Client: The target is the 2Fe-2S ferredoxin-type domain-containing protein from Marispirochaeta aestuarii.

Target sequence: MARLTVQPENRSYPLSATVSLLNTLLRNSHPIQHKCGGKTQCGTCRIRILEGSRFLNPVGENELNRLGQENLAAGLRLACQTFAYGDVSIEIPKD

Starting binder sequence: GDDEEEEKKRKMKKKLEAILKRKIRKAYEEAVKEGGKGEGAEAIYEEALENVEDTAEQFVEDAEDEEELEELVKLYVAHLRMIFAMAANS

A model of the two together, with the target as the first chain:
């Protein structure tokens, strides 16, 4: 069973391939900003992938446009658009 | 006012739920046809259906227009198709 681990807290949660990393965090009451609301351009659900990037869904055009190549290369993803079928370790950047 | 905005969001979410269910089912059925018995794939399929409401809500909140919404759906279904195929081979 895959797991999502959040650093530096070292908290670990069950991870379903059918549930986004954002919803996984929210279901487990892990604090994360996600107040896009759909009304303004959003990048508040940003996460940094520390380990397990090979298990992630591919980056789509929308995610690329919102984050940009440099942020993607640095391991940033949008938690609301990220799904994984294996163990993933992340950190949530503090803005 | 706010009641109209909430109604539009509910209608869009329900429409997307139906679309996702159909596409997820099609992807699952294709994987089962290719791989035969797929106990792991069935479990993932059932989880995807259980989560379809939350998935639709998240996509409606995230997409700025219909083109982005279609991309989110396409990528999610492609992700699931790959997962179904992997589970069927296990």
């Amino acid at each position: 069973m895959a797991r999502l681990t959040v650093q530096p807290e070292n908290r670990s949660y069950p991870l379903s391939a059918t549930v986004s990393l954002l919803n996984t965090l929210l279901r487990n009451s892990h604090p994360i900003q996600h107040k896009c609301g759909g009304k303004t351009q959003c990048g508040t659900c940003r996460i940094r992938i520390l380990e397990g990037s090979r298990f992630l869904n591919p980056v789509g055009e929308n995610e690329l446009n919102r984050l940009g190549q440099e942020n993607l290369a640095a391991g940033l993803r949008l938690a609301c658009q990220t799904f994984a079928y294996g163990d993933v370790s992340i950190e949530i950047p503090k803005d | 006012g706010d009641d109209e905005e909430e109604e539009k969001k509910r209608k869009m979410k329900k429409k997307l739920e139906a679309i996702l269910k159909r596409k997820i089912r099609k992807a699952y059925e294709e994987a089962v046809k290719e791989g035969g018995k797929g106990e792991g794939a069935e479990a993932i399929y059932e989880e995807a259906l259980e989560n379809v409401e939350d998935t639709a809500e998240q996509f409606v909140e995230d997409a700025e227009d219909e083109e982005e919404l279609e991309e989110l759906v396409k990528l999610y279904v492609a992700h699931l198709r790959m997962i179904f195929a992997m589970a069927a081979n296990s």

Consultant: All structures and binding outcomes here are computational predictions, not measurements.

Client: What happens when the binder changes N to T at position 51 and L to Y at position 75?

Consultant: The modelled interaction gets much weaker. N51, on binder helix 2, hydrogen-bonds to target T18 and R27 and lies against V19, while threonine only grazes them. Y75, on helix 3, gains contact with target G60, but binder D62 loses its links to target R66 and Q81. The lost asparagine bonds are a plausible cause, though the changes come together. The starting design remains the reference.

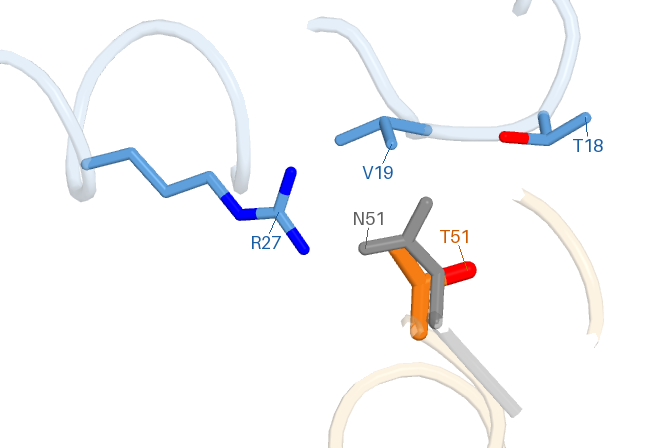
N to T at position 51 beside target T18, V19 and R27, with the old side chain gray, the new one orange and target residues blue. Here and below, any dashes link polar atoms that lie close in one sampled model; the discussion ignores those that don't recur across predictions.

Client: What about E to M at position 71 with H to N at position 79?

Consultant: The modelled interaction weakens, and the binder shifts. On helix 3, methionine cannot reproduce the glutamate's hydrogen bonds to the backbone of target E61 and N62. N79 bonds to target N57 and Q81 but gives up the histidine's bond to the A17 backbone. New contacts with target K39 apparently fail to compensate, as binder N51 and D54 both let go of target R27.

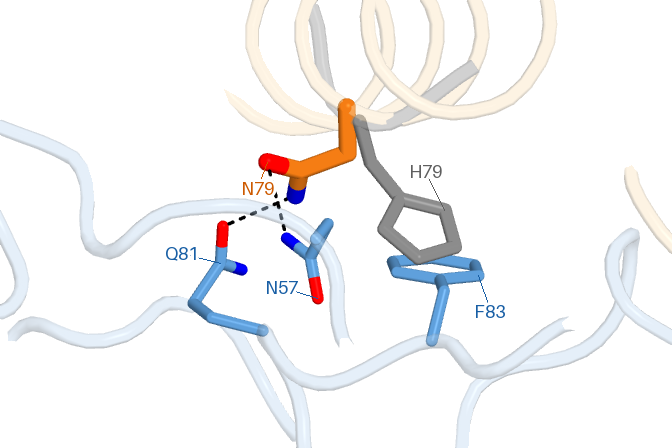
H to N at position 79 near target N57, Q81 and F83, with the old binder laid onto the new pose.

Client: Suppose helix 2 takes E to N at position 47 and A to Q at position 48.

Consultant: That gives a much weaker modelled interaction, with no reliable placement of the binder. In the reference, binder E47 hydrogen-bonds to target S16, and A48 rests against target T18. Asparagine may fall short and glutamine may crowd the loop, but there are no dependable new contacts to check.

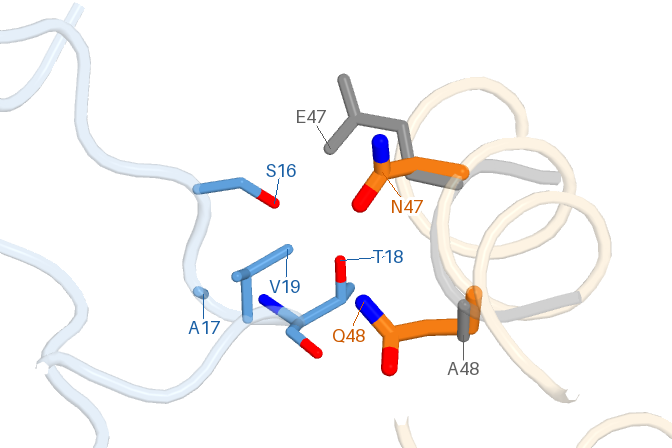
The changes at positions 47 and 48 near target S16, A17, T18 and V19, with the variant laid onto the reference pose.

Client: And I to N at position 44, plus I to M at position 83?

Consultant: The modelled interaction becomes far weaker. Binder position 44, on helix 2, only brushes target T18 either way. On helix 3, M83 contacts target A17, whereas isoleucine lies against Y85. Losing that hydrophobic contact may matter, as may a polar residue at 44 unsettling the binder's fold.

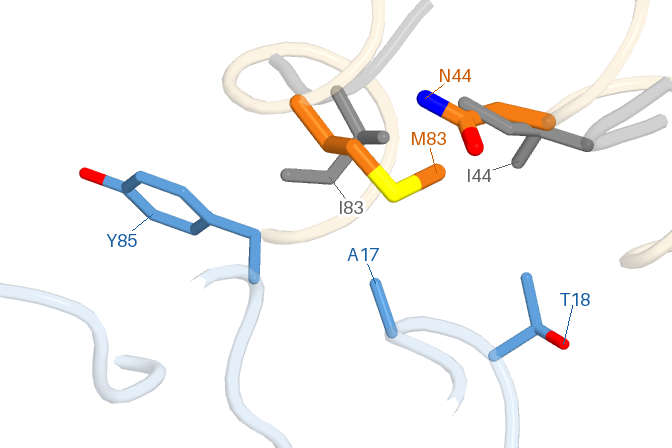
I to M at position 83 and I to N at position 44, with target A17, T18 and Y85.

Client: How does D to E at position 62 fare alongside L to M at position 72?

Consultant: The modelled interaction gets stronger, and this variant becomes the reference. Binder D62, on helix 2, pairs with target R66 and Q81. The longer glutamate instead hydrogen-bonds to target H34 and the K35 backbone and touches L22 and C80. M72, on helix 3, keeps leucine's contact with target Q81, while binder Q58 settles against target L22 and N23. Helix 2 may be better seated, though neither change can be credited alone.

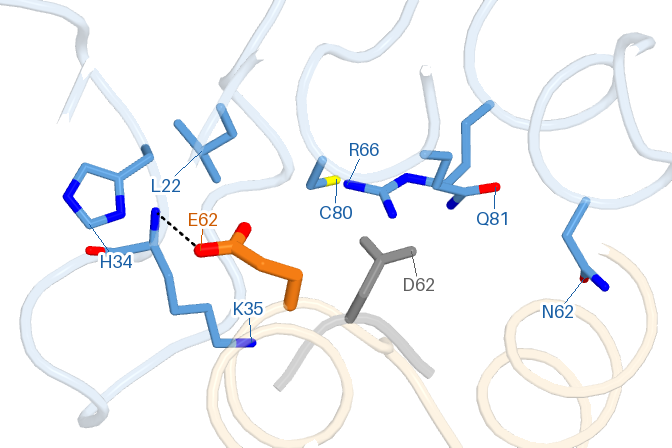
D to E at position 62 among target L22, H34, K35, R66, C80 and Q81.

Client: From there, what about I to F at position 44 and E to S at position 68?

Consultant: The modelled interaction is about the same, so the reference stays. Binder F44 merely skims the target. On helix 3, serine trades the glutamate's salt bridge to target R66 and bond to Q81 for a hydrogen bond to N62. That salt bridge seems dispensable here.

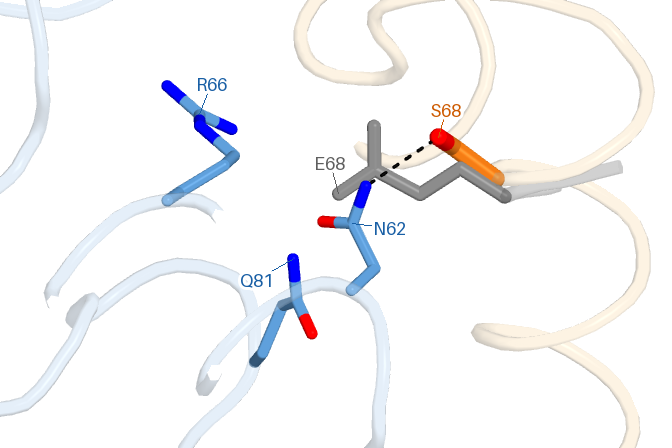
E to S at position 68 near target N62, R66 and Q81.

Client: Does K to S at position 9 matter?

Consultant: It leaves the modelled interaction essentially unchanged. Binder K9, on helix 1, hardly reaches target G38, and serine makes no lasting contact, so there is probably little to lose.

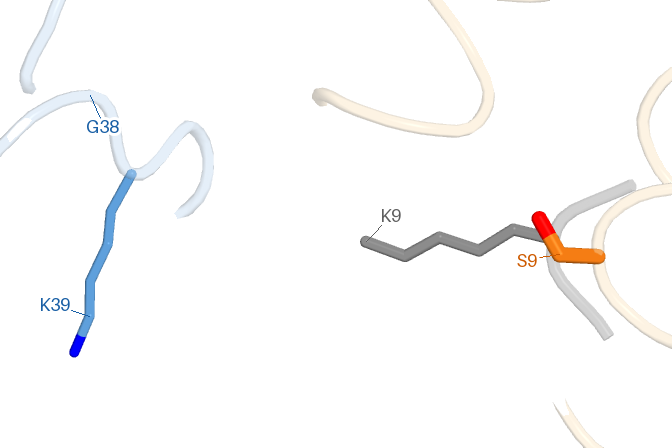
K to S at position 9 near target G38 and K39.

Client: What comes of E to Y at position 62 with E to R at position 64?

Consultant: The modelled interaction holds roughly level. Like glutamate, binder Y62 touches target L22 and C80 and bonds to H34. In the adjoining binder loop, R64 replaces a salt bridge to target R66 with two positive charges close together. Either that costs little or the tyrosine offsets it.

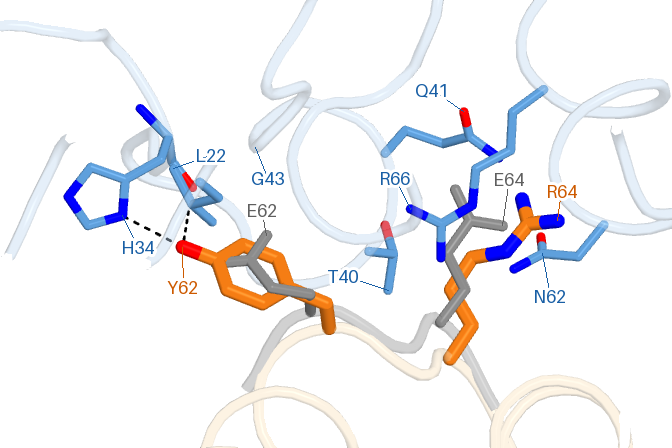
E to Y at position 62 and E to R at position 64, with target L22, H34, N62 and R66.

Client: How about D to N at position 54 and E to L at position 68?

Consultant: The modelled interaction weakens sharply. Binder D54, on helix 2, forms a salt bridge with target R27, which neutral asparagine cannot keep. L68 still touches target N62 but loses the links to R66 and Q81. Since the variant with serine at 68 tolerates losing those, suspicion falls on position 54, although leucine could bring its own penalty.

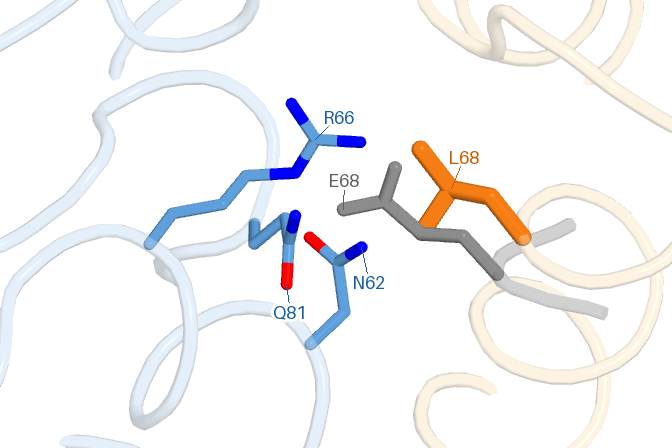
E to L at position 68 beside target N62, R66 and Q81.

Client: And E to L at position 61?

Consultant: There is no real change in the modelled interaction. This helix 2 position only brushes the target loop around K35, as glutamate or leucine, so the hydrophobic side chain probably finds little to bury against.

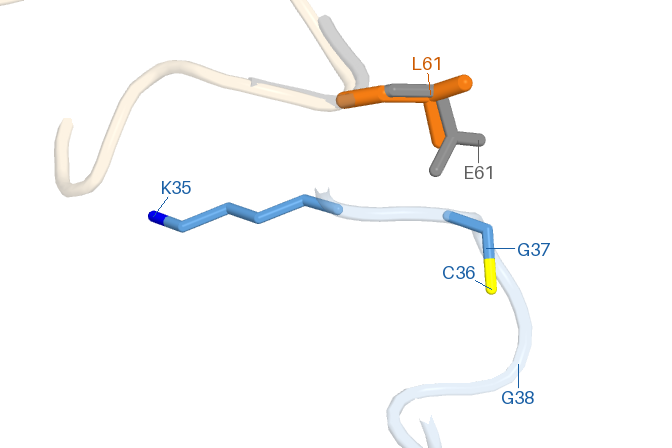
E to L at position 61 near target K35, C36, G37 and G38.

Client: What does E to T at position 62 do?

Consultant: It strengthens the modelled interaction and gives us a new reference. Threonine keeps the contact with target C80 but drops those with L22, H34 and K35. Meanwhile, binder D54 gains a backbone hydrogen bond to target N23, and binder Q58 loses its bond to that residue. The contacts do not readily explain the gain; perhaps a compact, neutral side chain fits at lower cost.

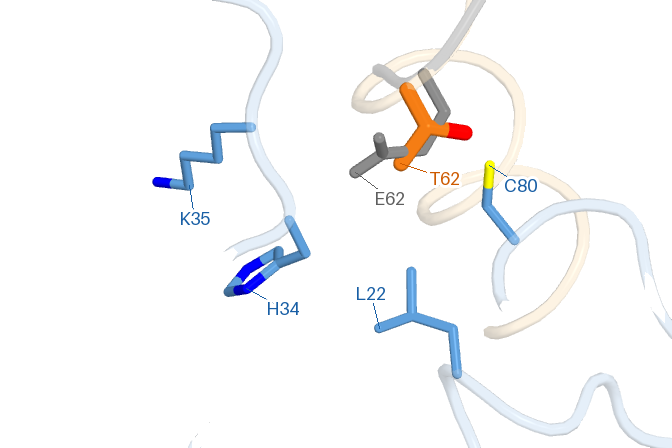
E to T at position 62 with target L22, H34, K35 and C80.

Client: With T62 in the binder, what about E to L at position 64 and E to Q at position 71?

Consultant: The modelled interaction barely moves. Binder L64 loses the glutamate's bond to the target C42 backbone but lies against Q41 and R66. Binder Q71 preserves the bonds to the backbone of target E61 and N62, suggesting that this position does not need a charge.

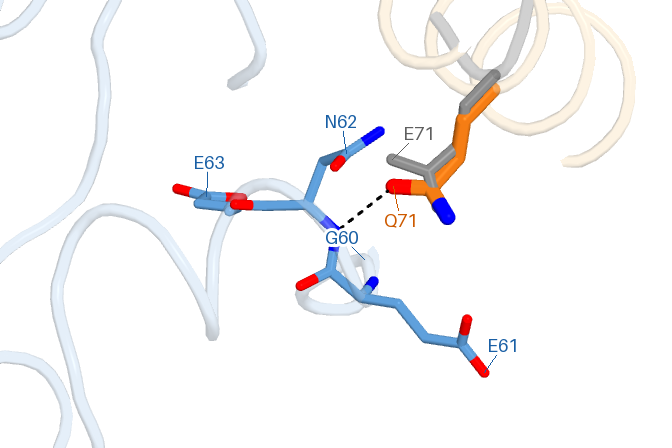
E to Q at position 71 beside target G60, E61, N62 and E63.

Client: What if we change E to D at position 61?

Consultant: The modelled interaction stays much as it is. Both acids only graze target K35 and C36, consistent with this binder position being peripheral.

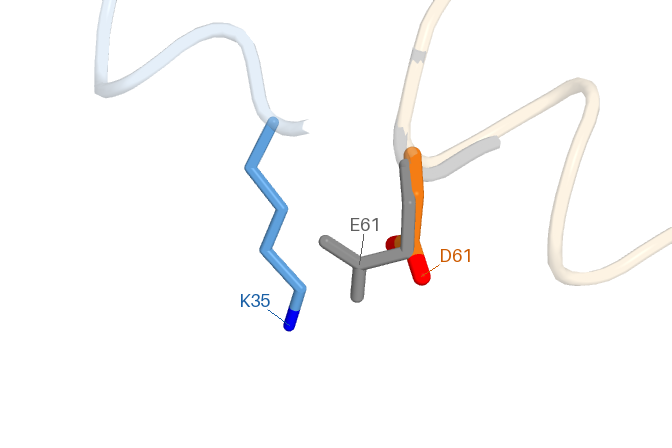
E to D at position 61 near target K35.

Client: And Q to I at position 58, together with E to D at position 64?

Consultant: Here the modelled interaction gets weaker. Binder Q58, on helix 2, hydrogen-bonds to target S20 and the C80 backbone. Isoleucine still touches target L22 and N23 but can make neither bond. Binder D64 exchanges contact with target C42 for a salt bridge to R66. Because other variants tolerate substitutions at 64, the lost glutamine is the likelier cause.

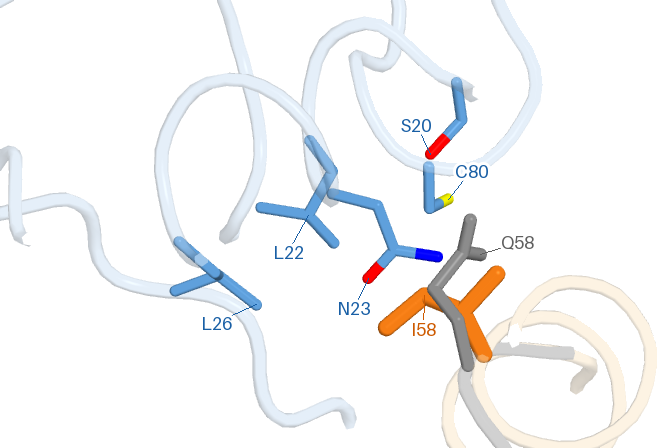
Q to I at position 58 among target S20, L22, N23, L26 and C80.

Client: What is the result of E to R at position 47 and E to P at position 67?

Consultant: The modelled interaction is far weaker, and the binder has no trustworthy position on the target. Arginine reverses the charge of a residue that bonds to target S16. Binder E67 scarcely touches target N62, but proline could disturb helix 3. Either could be responsible.

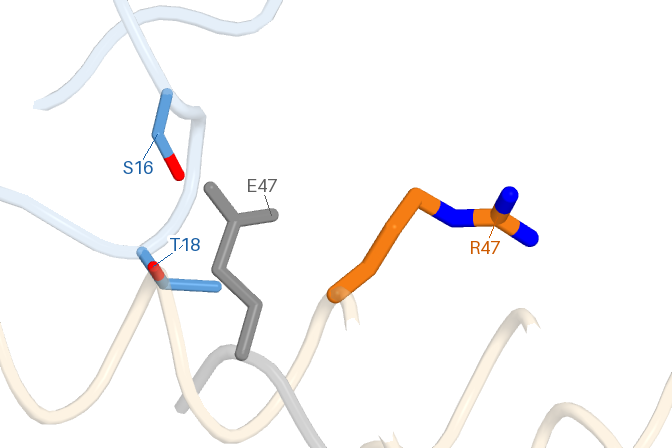
E to R at position 47 near target S16 and T18, with the variant laid onto the reference pose.

Client: What about I to Y at position 44 with A to N at position 48?

Consultant: A much weaker modelled interaction results. Both new side chains press against target T18, while binder N51 loses its bond to T18, Y76 its packing there, and I83 its contact with target Y85. This suggests crowding. The variant with phenylalanine at 44 holds level, whereas both that enlarge binder A48 do badly, so 48 is the stronger suspect.

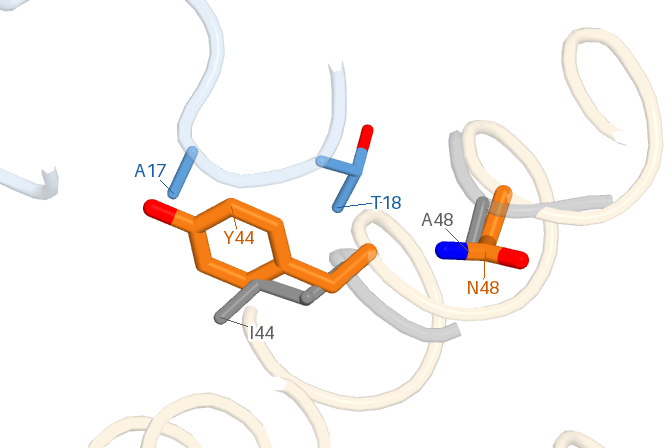
A to N at position 48 and I to Y at position 44 beside target A17 and T18.

Client: How does Q to W at position 58 do?

Consultant: The modelled interaction gets much weaker. Tryptophan reaches target L22, L26 and H34 and bonds to N23, but forfeits the bonds to S20 and the C80 backbone. As with isoleucine, hydrophobic contact seems a poor substitute for them, and this time the change is isolated.

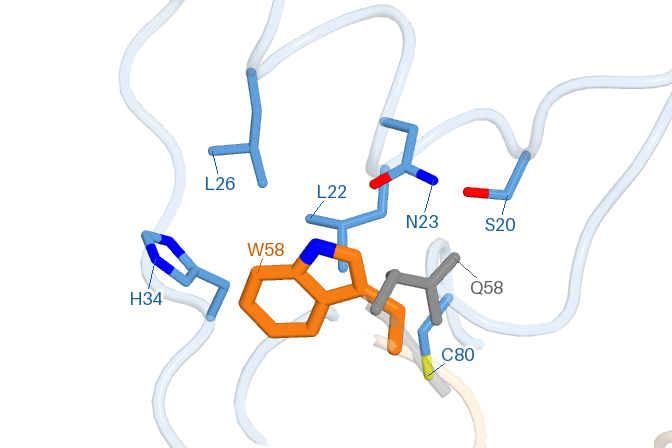
Q to W at position 58 with target S20, L22, N23, L26, H34 and C80.

Client: And E to N at position 71 with M to S at position 72?

Consultant: The modelled interaction grows stronger, making this the reference. Binder N71 gives up the bonds to the target backbone but still touches target E61 and bonds to N62. Where methionine simply rests against target Q81, S72 hydrogen-bonds to both Q81 and N62. Binder L75 also gains contact with target Q81 and F83. Smaller polar residues may let helix 3 nestle closer, though their contributions cannot be separated.

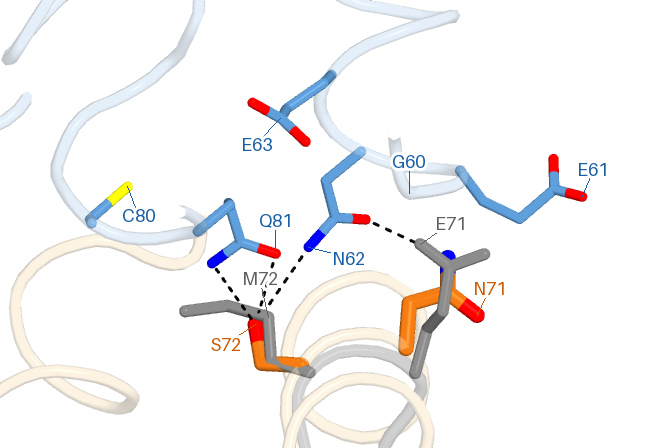
E to N at position 71 and M to S at position 72 near target E61, N62, C80 and Q81.

Client: Which design is best overall?

Consultant: That one, with a confidently predicted interface and a much stronger modelled interaction than the start. Its net changes are D to T at position 62, E to N at position 71 and L to S at position 72.

Final sequence: GDDEEEEKKRKMKKKLEAILKRKIRKAYEEAVKEGGKGEGAEAIYEEALENVEDTAEQFVETAEDEEELENSVKLYVAHLRMIFAMAANS

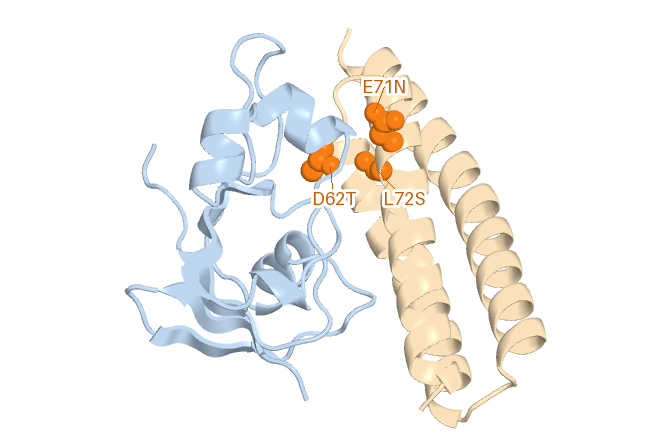
The whole final complex, with the target pale blue, the binder pale orange and side chains that differ from the start as orange spheres.

Client: So what does this target want from a binder?

Consultant: On binder helix 2, the predictions favor glutamine at 58 for target S20 and C80, and compact threonine at 62. Paired changes also support keeping E47 for target S16, small A48 against target T18, and N51 and acidic D54 for target R27.

On helix 3, they favor small polar residues at 71 and 72, facing target N62 and Q81. Binder L75, Y76 and H79 cover target F83, and hydrophobic M82, I83 and M86 cover target Y85, although none is changed in isolation.

Binder positions 9, 61 and 64 look tolerant. The predictions argue against hydrophobic replacements at 58 and, less certainly, against enlarging 48, removing the charge at 54, or disrupting the hydrogen bonds from 47 and 51.